# Residue replacements in a minibinder against 3-demethylubiquinone-9 3-methyltransferase

Target sequence: MTQMLEVFVEFDGNAKDAFAFYREVFDTDAPQLMRVKDAPAEGTAGMDPEAVMYGSVAIGKTHLMGSDNFTGDYAAPRGMYLSWGSTDADEVDAVWQAFIEAGSTVEMDLGETFWSKKYGILRDPYGIGWMLSLYSPEDAQ

Starting binder sequence: MTEEERRRKERQLFEAMRELLRALFSNEDDDEYANFLYEELEKKLDPDNRDEFRRFTRVAFFLKRLWEAAQQ

Folding the sequences together gives this model.
Amino acid sequence: MTQMLEVFVEFDGNAKDAFAFYREVFDTDAPQLMRVKDAPAEGTAGMDPEAVMYGSVAIGKTHLMGSDNFTGDYAAPRGMYLSWGSTDADEVDAVWQAFIEAGSTVEMDLGETFWSKKYGILRDPYGIGWMLSLYSPEDAQ
Amino acid sequence: MTEEERRRKERQLFEAMRELLRALFSNEDDDEYANFLYEELEKKLDPDNRDEFRRFTRVAFFLKRLWEAAQQ
């Protein structure tokens, strides 16, 4: 494969918690997190040492990258959603429930559509919108 | 992989990232030096660290812009 798309998002000071949440929910390898305290000390005085300058987590075959916003003009993404799915119905239920327990705002309840037995849309407490789906075996090929 | 080996790889990666950030964030605006340093650092990384380091560098100039704006 000669092409690859990756995702980079900003967070409102909570990227460390967001990456920890995604790791737990999606059962990923440990995210790579470079925080302010890991960066050169020059020019980082007065910044929150736990703020994330660069984070990366692999969810399936895609990397979600991100940082906290340091400029004071943070705005949550609008009109953009990450689409995730699994062929394991129990995994879809568990992931949905984990997002709900984290305090996500539901935009479409997890339920049956004409093409999937489980499909739902929510916005997580870290500002990211998600479509969560049960895939068919054909979708996974 | 042992815990000791995981920690060694993590330190290796963070050191490379830190050195590149130092070059990018210096008072000297010398992106040619940063590019040279990137190439030298990448060569020395374990293979799986190279992938993450390359991923980091694709966004490194965006991170530089955030850092510069935060200094205002």
């Amino acid at each position: 494969m000669t092409q690859m798309l990756e995702v980079f998002v900003e967070f409102d000071g909570n990227a460390k918690d967001a990456f920890a949440f995604y790791r737990e929910v999606f059962d990923t390898d440990a995210p790579q997190l470079m925080r302010v305290k890991d960066a050169p000390a020059e020019g980082t005085a007065g910044m929150d040492p736990e703020a994330v300058m660069y984070g990366s987590v692999a969810i399936g075959k895609t990397h979600l990258m991100g940082s906290d916003n340091f400029t004071g003009d943070y705005a949550a993404p609008r009109g953009m959603y990450l689409s995730w799915g699994s062929t394991d119905a129990d995994e879809v239920d568990a992931v949905w429930q984990a997002f709900i327990e984290a305090g996500s705002t539901v935009e479409m309840d997890l339920g049956e559509t004409f093409w999937s037995k489980k499909y739902g849309i929510l916005r997580d407490p870290y500002g990211i919108g998600w479509m969560l789906s049960l895939y068919s075996p054909e979708d996974a090929q | 992989m042992t815990e000791e080996e995981r920690r060694r790889k993590e330190r290796q990666l963070f050191e490379a990232m830190r050195e590149l950030l130092r070059a990018l964030f210096s008072n000297e605006d010398d992106d040619e030096y940063a590019n040279f340093l990137y190439e030298e650092l990448e060569k020395k990384l374990d293979p799986d660290n190279r992938d993450e380091f390359r991923r980091f560098t694709r966004v490194a100039f965006f991170l530089k812009r955030l850092w510069e704006a935060a200094q205002q």

The target was a 3-demethylubiquinone-9 3-methyltransferase from Tissierellia, and the binder was a helical protein of 72 residues. The site lay mostly on the target's strands, where F8, M34, M53, Y54 and M65 formed a largely hydrophobic surface alongside the polar E6, Q32, S56 and H63. Binder helix 3 lay across these strands, while helix 1 extended the interface to target D38, P40 and E42.

All structures and changes in binding described here came from computational prediction, and none was measured. Each step altered the parent sequence, meaning the best design up to that point. Residues belong to the binder unless identified as the target's.

## Step 1: E52S and R55Y

In helix 3, E52 lay against target Q32 and hydrogen-bonded to target Y54 and S56. R55 formed a salt bridge with target E6, hydrogen-bonded to target H63 and touched target M65. With both replaced, computed binding went down sharply, and no reliable pose emerged. Serine probably lacked the reach, and tyrosine the charge, to maintain this polar network, although their effects could not be separated.

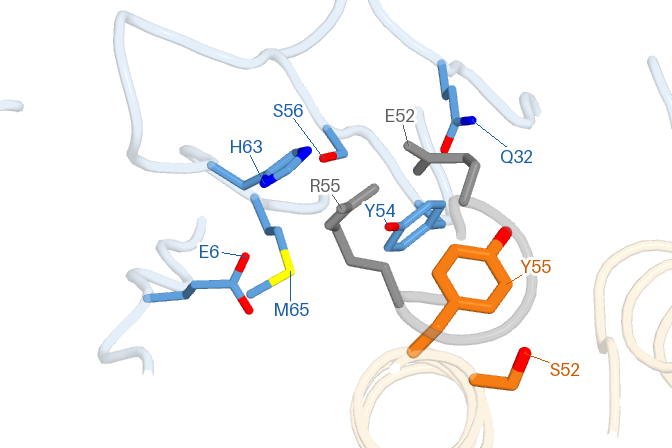
E52S and R55Y near target E6, Q32, Y54, S56, H63 and M65, with old side chains in gray, new ones in orange and target residues in blue. These views use one predicted model apiece and draw its polar contacts as dashes; the text goes by what most predictions agree on, which may be fewer bonds.

## Step 2: M17F

M17, in helix 1, rested on target M34 and Y54. The phenylalanine variant was a poorer predicted binder and could not be placed with confidence. Both residues are hydrophobic, so the likely difficulty was shape: a rigid ring cannot bend around its neighbours as methionine can.

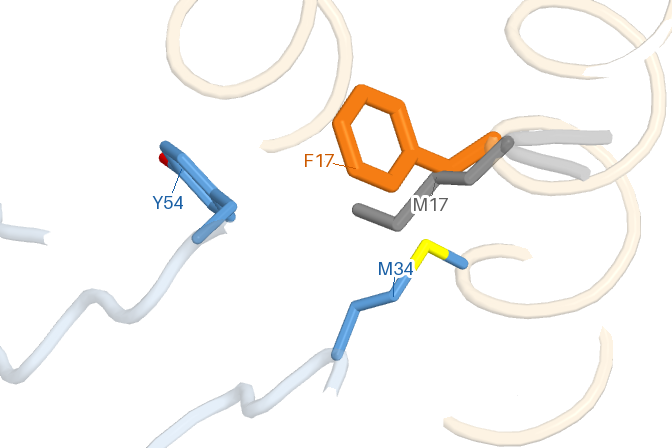
M17F beside target M34 and Y54.

## Step 3: W67L

W67, in helix 3, only grazed target G43, T44 and M53. Leucine improved predicted binding, and the variant became the parent sequence. L67 packed against target M47 and F70, while L63 gained target M53 and F70, and L21 gained target A39. Removing a bulky, poorly engaged ring may have let the helices settle more closely.

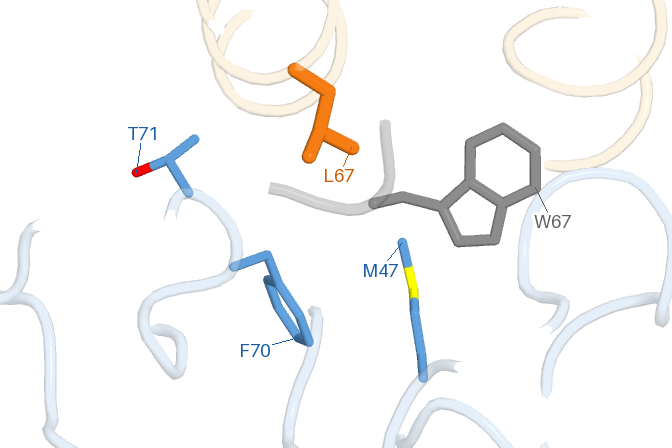
W67L with target M47, F70 and T71, the old binder superimposed on the new pose.

## Step 4: L21A and R58Y

L21, in helix 1, contacted target M34, A39 and M53, and R58, in helix 3, formed a salt bridge with target E6. The double variant scored far below the parent sequence and had no dependable pose. Alanine may have left a hydrophobic gap, and tyrosine removed a complementary charge; either could have caused the decline.

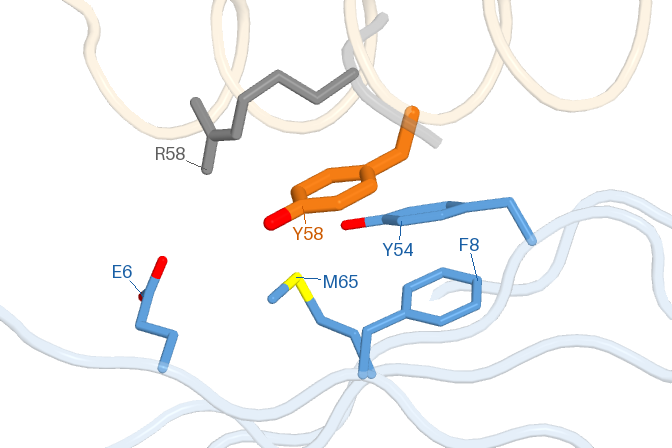
R58Y with target E6, F8, Y54 and M65.

## Step 5: M17S and F56L

M17 and the helix 3 residue F56 both leaned on target Y54, with M17 also touching target M34. After their replacement the modelled interaction got much weaker, and its geometry was uncertain. The smaller side chains probably covered the target tyrosine less well, but this step did not distinguish their contributions.

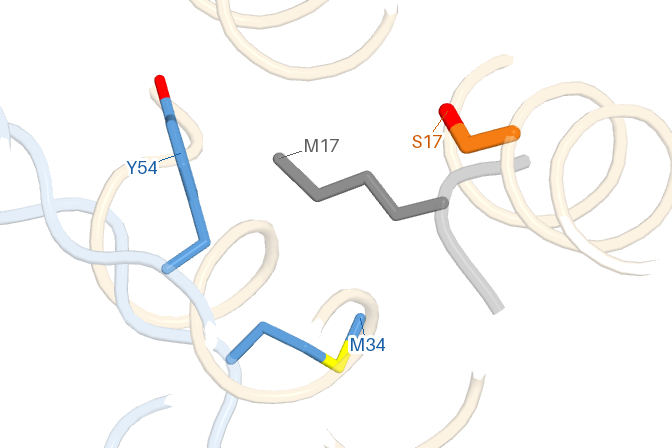
M17S with target M34 and Y54, the variant superimposed on the earlier design's pose.

## Step 6: F56M and A70G

F56 contacted target Y54, and A70, near the end of helix 3, touched target T71. Predicted binding was reduced. M56 reached target M34 and Y54, but G70 made no stable contact, M17 lost target Y54 and L63 lost target M53. Loss of the aromatic ring, or glycine's tendency to loosen a helix, could have been responsible.

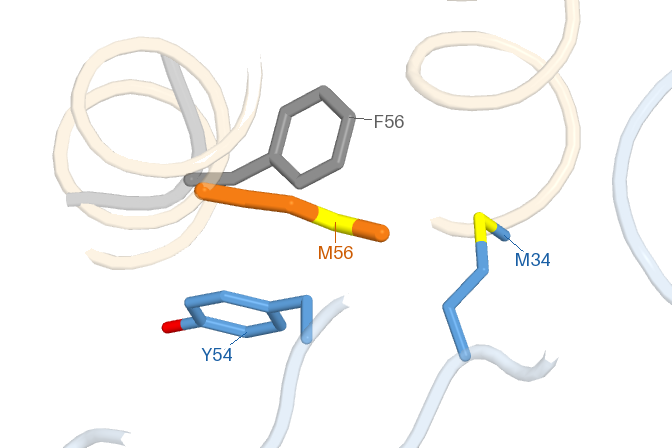
F56M beside target M34 and Y54.

## Step 7: F56L

Leucine was next introduced alone in place of F56, the neighbour of target Y54. The result was a much poorer predicted binder with no trustworthy pose. This replacement was thus sufficient for a large loss without M17S, suggesting that a branched aliphatic group could not reproduce the packing of a flat ring.

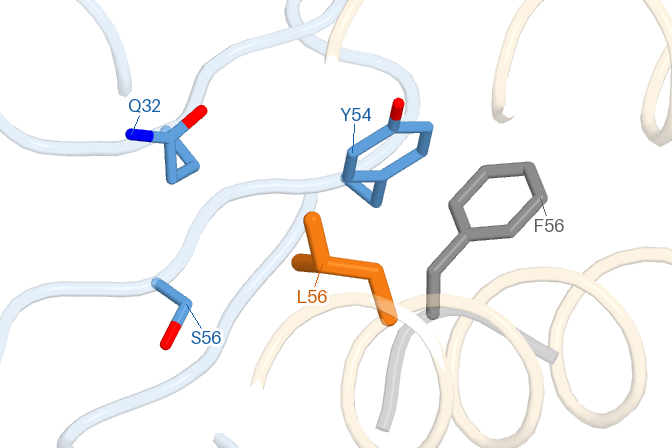
F56L with target Q32, Y54 and S56.

## Step 8: E52G and L63F

In the parent sequence, E52 touched target Q32 and hydrogen-bonded to target Y54, while L63, in helix 3, lay against target M53 and F70. Computed binding went down steeply, leaving the binder's placement unresolved. Glycine removed a hydrogen-bonding side chain and phenylalanine may have crowded its neighbours, but neither was tested alone.

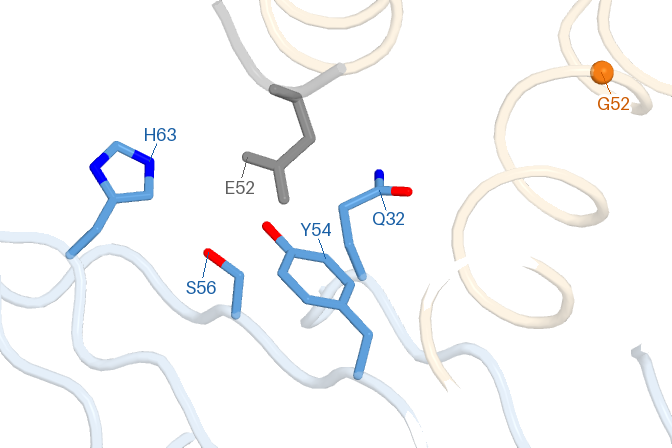
E52G with target Q32, Y54, S56 and H63, the variant superimposed on the earlier design's pose.

## Step 9: R22V

R22, in helix 1, lay against P40 in a target loop. The valine variant scored below the parent sequence. V22 still touched that proline, so the contacts did not explain the loss. Arginine had formed a salt bridge with target E42 in the starting model, and its charge may still have helped.

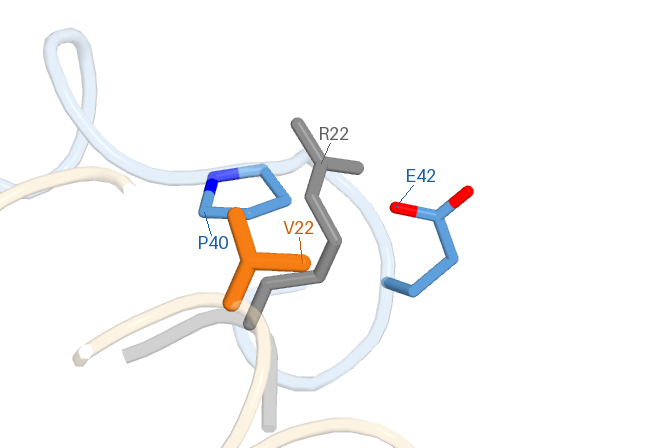
R22V beside target P40 and E42.

## Step 10: L13A and F62D

L13, in helix 1, made only glancing contact with target Q32, whereas F62, in helix 3, packed against target F8. Predicted binding was greatly reduced, and no convincing pose was found. Placing a carboxylate against a hydrophobic ring seemed the likelier cause, although a contribution from L13A could not be excluded.

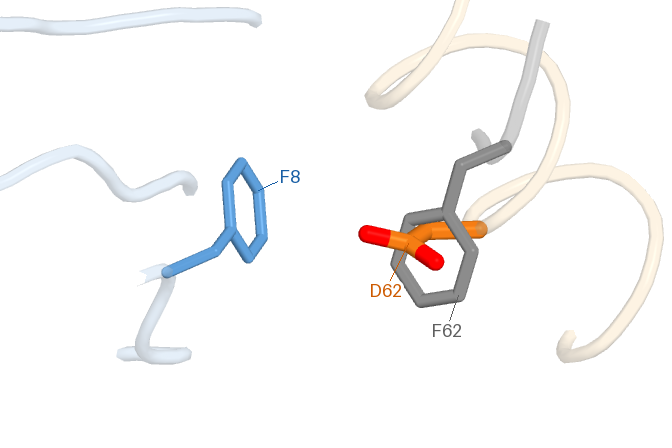
F62D beside target F8.

## Step 11: L21V and E52I

L21 contacted target M34, A39 and M53, and E52 met target Q32 and Y54, hydrogen-bonding to the latter. The modelled interaction got far weaker, with no well-defined arrangement. Valine has less reach than leucine, isoleucine cannot supply that hydrogen bond, and both β-branched residues are less suited to helices. Any of these might have contributed.

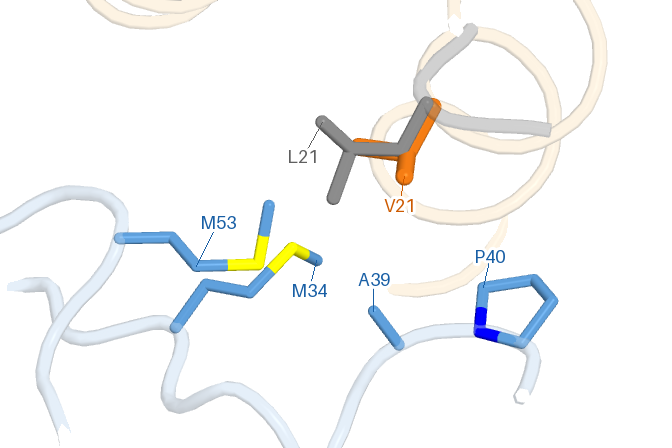
L21V with target M34, A39, P40 and M53.

## Step 12: F62Y and L66K

F62 rested on target F8, and L66, one helical turn away, scarcely reached target E10 and T71. Computed binding went up, and both replacements were carried forward. Y62 kept the ring contact and added a hydrogen bond to target E10. K66 formed salt bridges with target E10 and D73 and packed against target T71. Elsewhere, L21 shifted from target A39 to target P40, and L67 lost target F70. The pair probably complemented an acidic edge of the site, though neither could be credited separately.

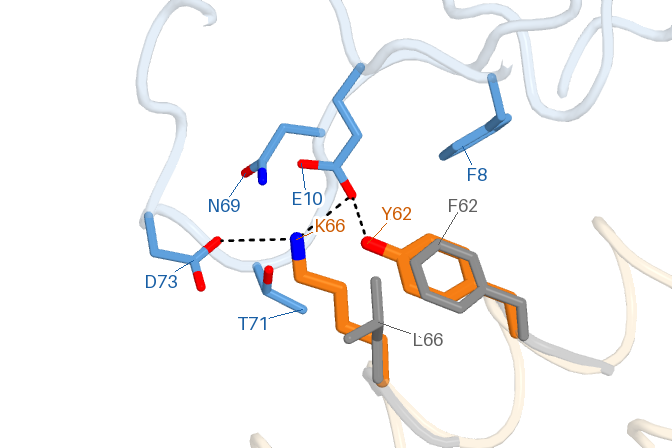
F62Y and L66K with target F8, E10, N69, T71 and D73.

## Step 13: N49D

N49, in helix 3, had no persistent contact with the target. With aspartate, predicted binding was essentially unchanged, and the parent sequence was retained. D49 likewise made no lasting contact, which probably explained the tolerance, although the hydrogen bond between E52 and target S56 disappeared.

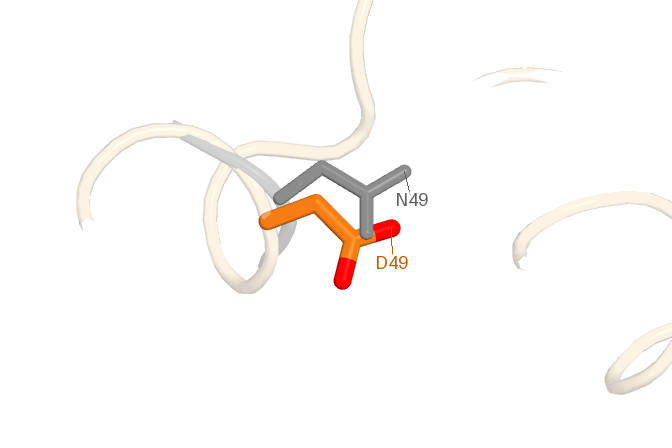
N49D, with no target residue close enough to be drawn.

## Step 14: M17R

By this stage M17 touched target Q32, M34 and Y54. The arginine variant scored about level with the parent sequence and was not adopted. R17 preserved those contacts and hydrogen-bonded to target Q32, while L21 regained target A39 and E52 lost its bond to target S56. Arginine's long, flexible chain apparently substituted for methionine in a way that phenylalanine had not.

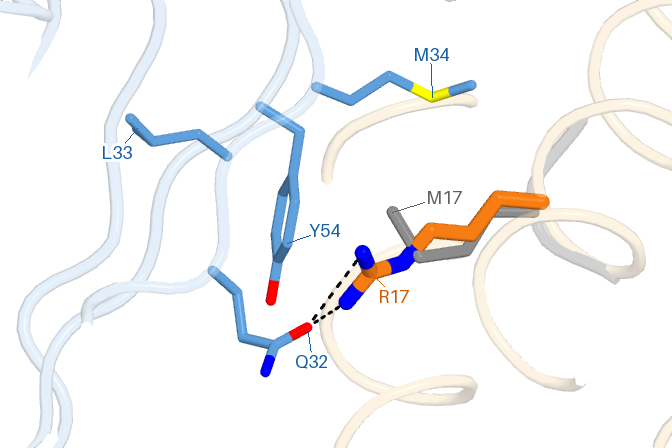
M17R with target Q32, L33, M34 and Y54.

## Step 15: F56T and L63F

F56 lay against target Y54, and L63 against target M53 and F70. Replacing both gave a far poorer predicted binder whose pose was uncertain. Earlier results made loss of the ring at position 56 a plausible cause. L63F had again been paired with another replacement, so its own effect remained unknown.

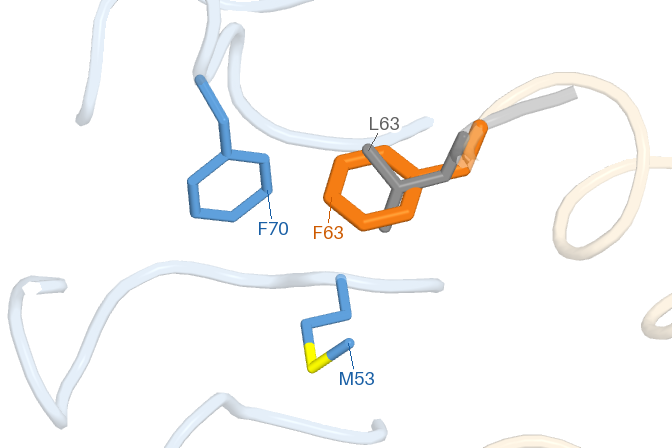
L63F beside target M53 and F70.

## Step 16: F56L

F56, still in contact with target Y54, was again replaced by leucine, now in a parent sequence carrying Y62 and K66. The modelled interaction got weaker. L56 touched target Y54 and G55, and helix 1 changed partners: M17 lost target Q32 and M34, L21 exchanged target M34 for target M53 and Y54, and L13 gained target Q32. The loss was less severe than in step 7, perhaps because the added polar contacts helped hold the binder in place.

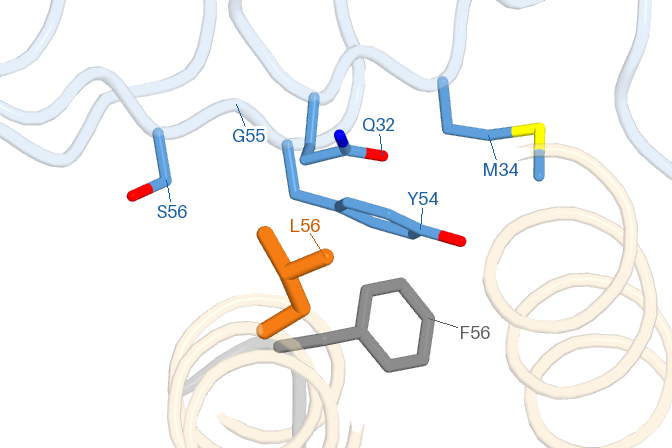
F56L with target Q32, M34, Y54, G55 and S56.

## Step 17: F56D

Aspartate replaced the same phenylalanine next to target Y54. Predicted binding was reduced. D56 still touched the tyrosine, but E52 lost its hydrogen bond to it, and M17 again lost target Q32 and M34. L21 gained target Y54, and R22 gained target E42. Similar disturbances from two chemically different replacements suggested that the ring of F56 organised the surrounding packing.

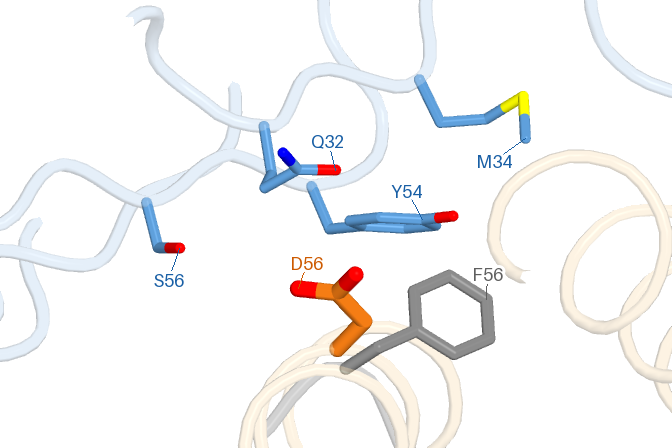
F56D with target Q32, M34, Y54 and S56.

## Step 18: K44V and R58K

K44, in helix 2, made no sustained contact with the target, while R58 formed a salt bridge with target E6. The variant scored above the parent sequence and took its place. K58 kept the salt bridge, and V44 remained unengaged. The contacts therefore offered no explanation for the gain, which could have come from either replacement or both.

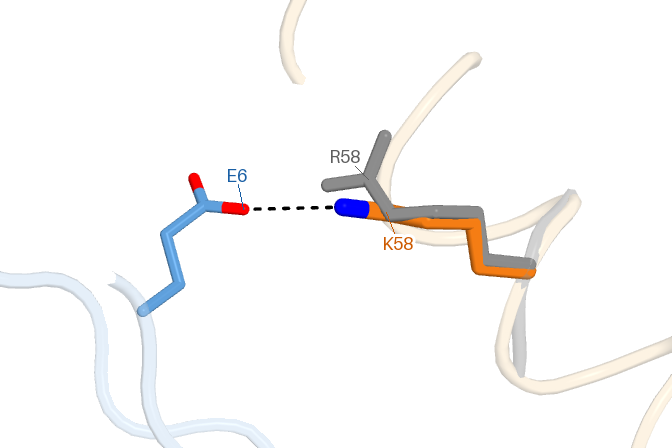
R58K beside target E6.

## Step 19: M17T and F25W

In helix 1, M17 touched target Q32, M34 and Y54, and F25 touched target G43 and M53. Computed binding went down markedly. T17 had no stable partner, W25 retained only target M53, and F14 lost target M34, although R55 gained target Y54. Threonine was probably too short, and the larger tryptophan may also have displaced the helix.

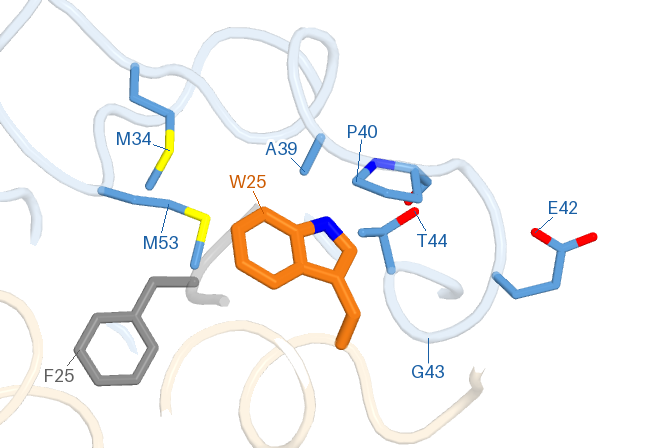
F25W with target residues including M34, P40, G43 and M53, the old binder superimposed on the new pose.

## The design with K44V, R58K, F62Y, L66K and W67L

The best design arose in step 18 and included the replacements from steps 3 and 12. It was a far better predicted binder than the starting design, and its interface was modelled with confidence.

Final binder sequence: MTEEERRRKERQLFEAMRELLRALFSNEDDDEYANFLYEELEKVLDPDNRDEFRRFTKVAFYLKRKLEAAQQ

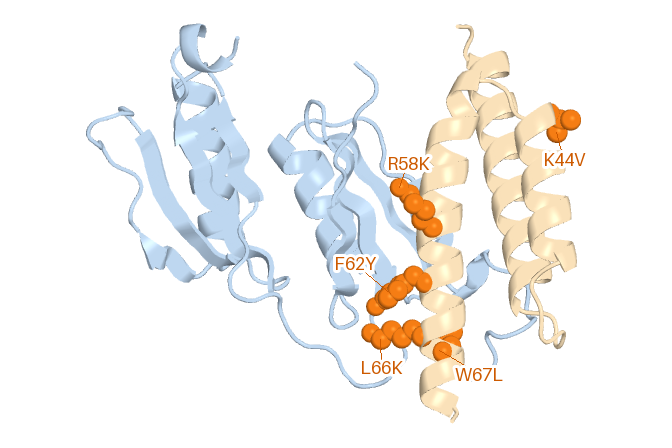
The whole final complex, with the target in pale blue, the binder in pale orange and side chains that differ from the start as orange spheres.

The predictions favoured a hydrophobic centre in which M17, L21, F25, F56 and V59 covered target M34, M53, Y54 and M65. Phenylalanine was preferred at position 56, while position 17 suited a long, flexible side chain, either methionine or arginine. Nearby, L63 covered target M53 and F70, and leucine at position 67, against target M47, was preferred to tryptophan.

Around this centre, the favoured design matched the target's polar and acidic groups. E52 hydrogen-bonded to target Y54 and S56, R55 and K58 paired with target E6, and Y62 and K66 together engaged target E10 and D73. In helix 1, F14 and R18 met target M34 and D38, and R22 paired with target E42.

The predictions argued against removing the ring at position 56, adding one at 17 or placing valine at 22. Shortening residues 17 or 21, giving up the charges at 52, 55 or 58, enlarging residues 25 or 63, and placing an acid at 62 also appeared unfavourable, although that evidence came only from paired replacements.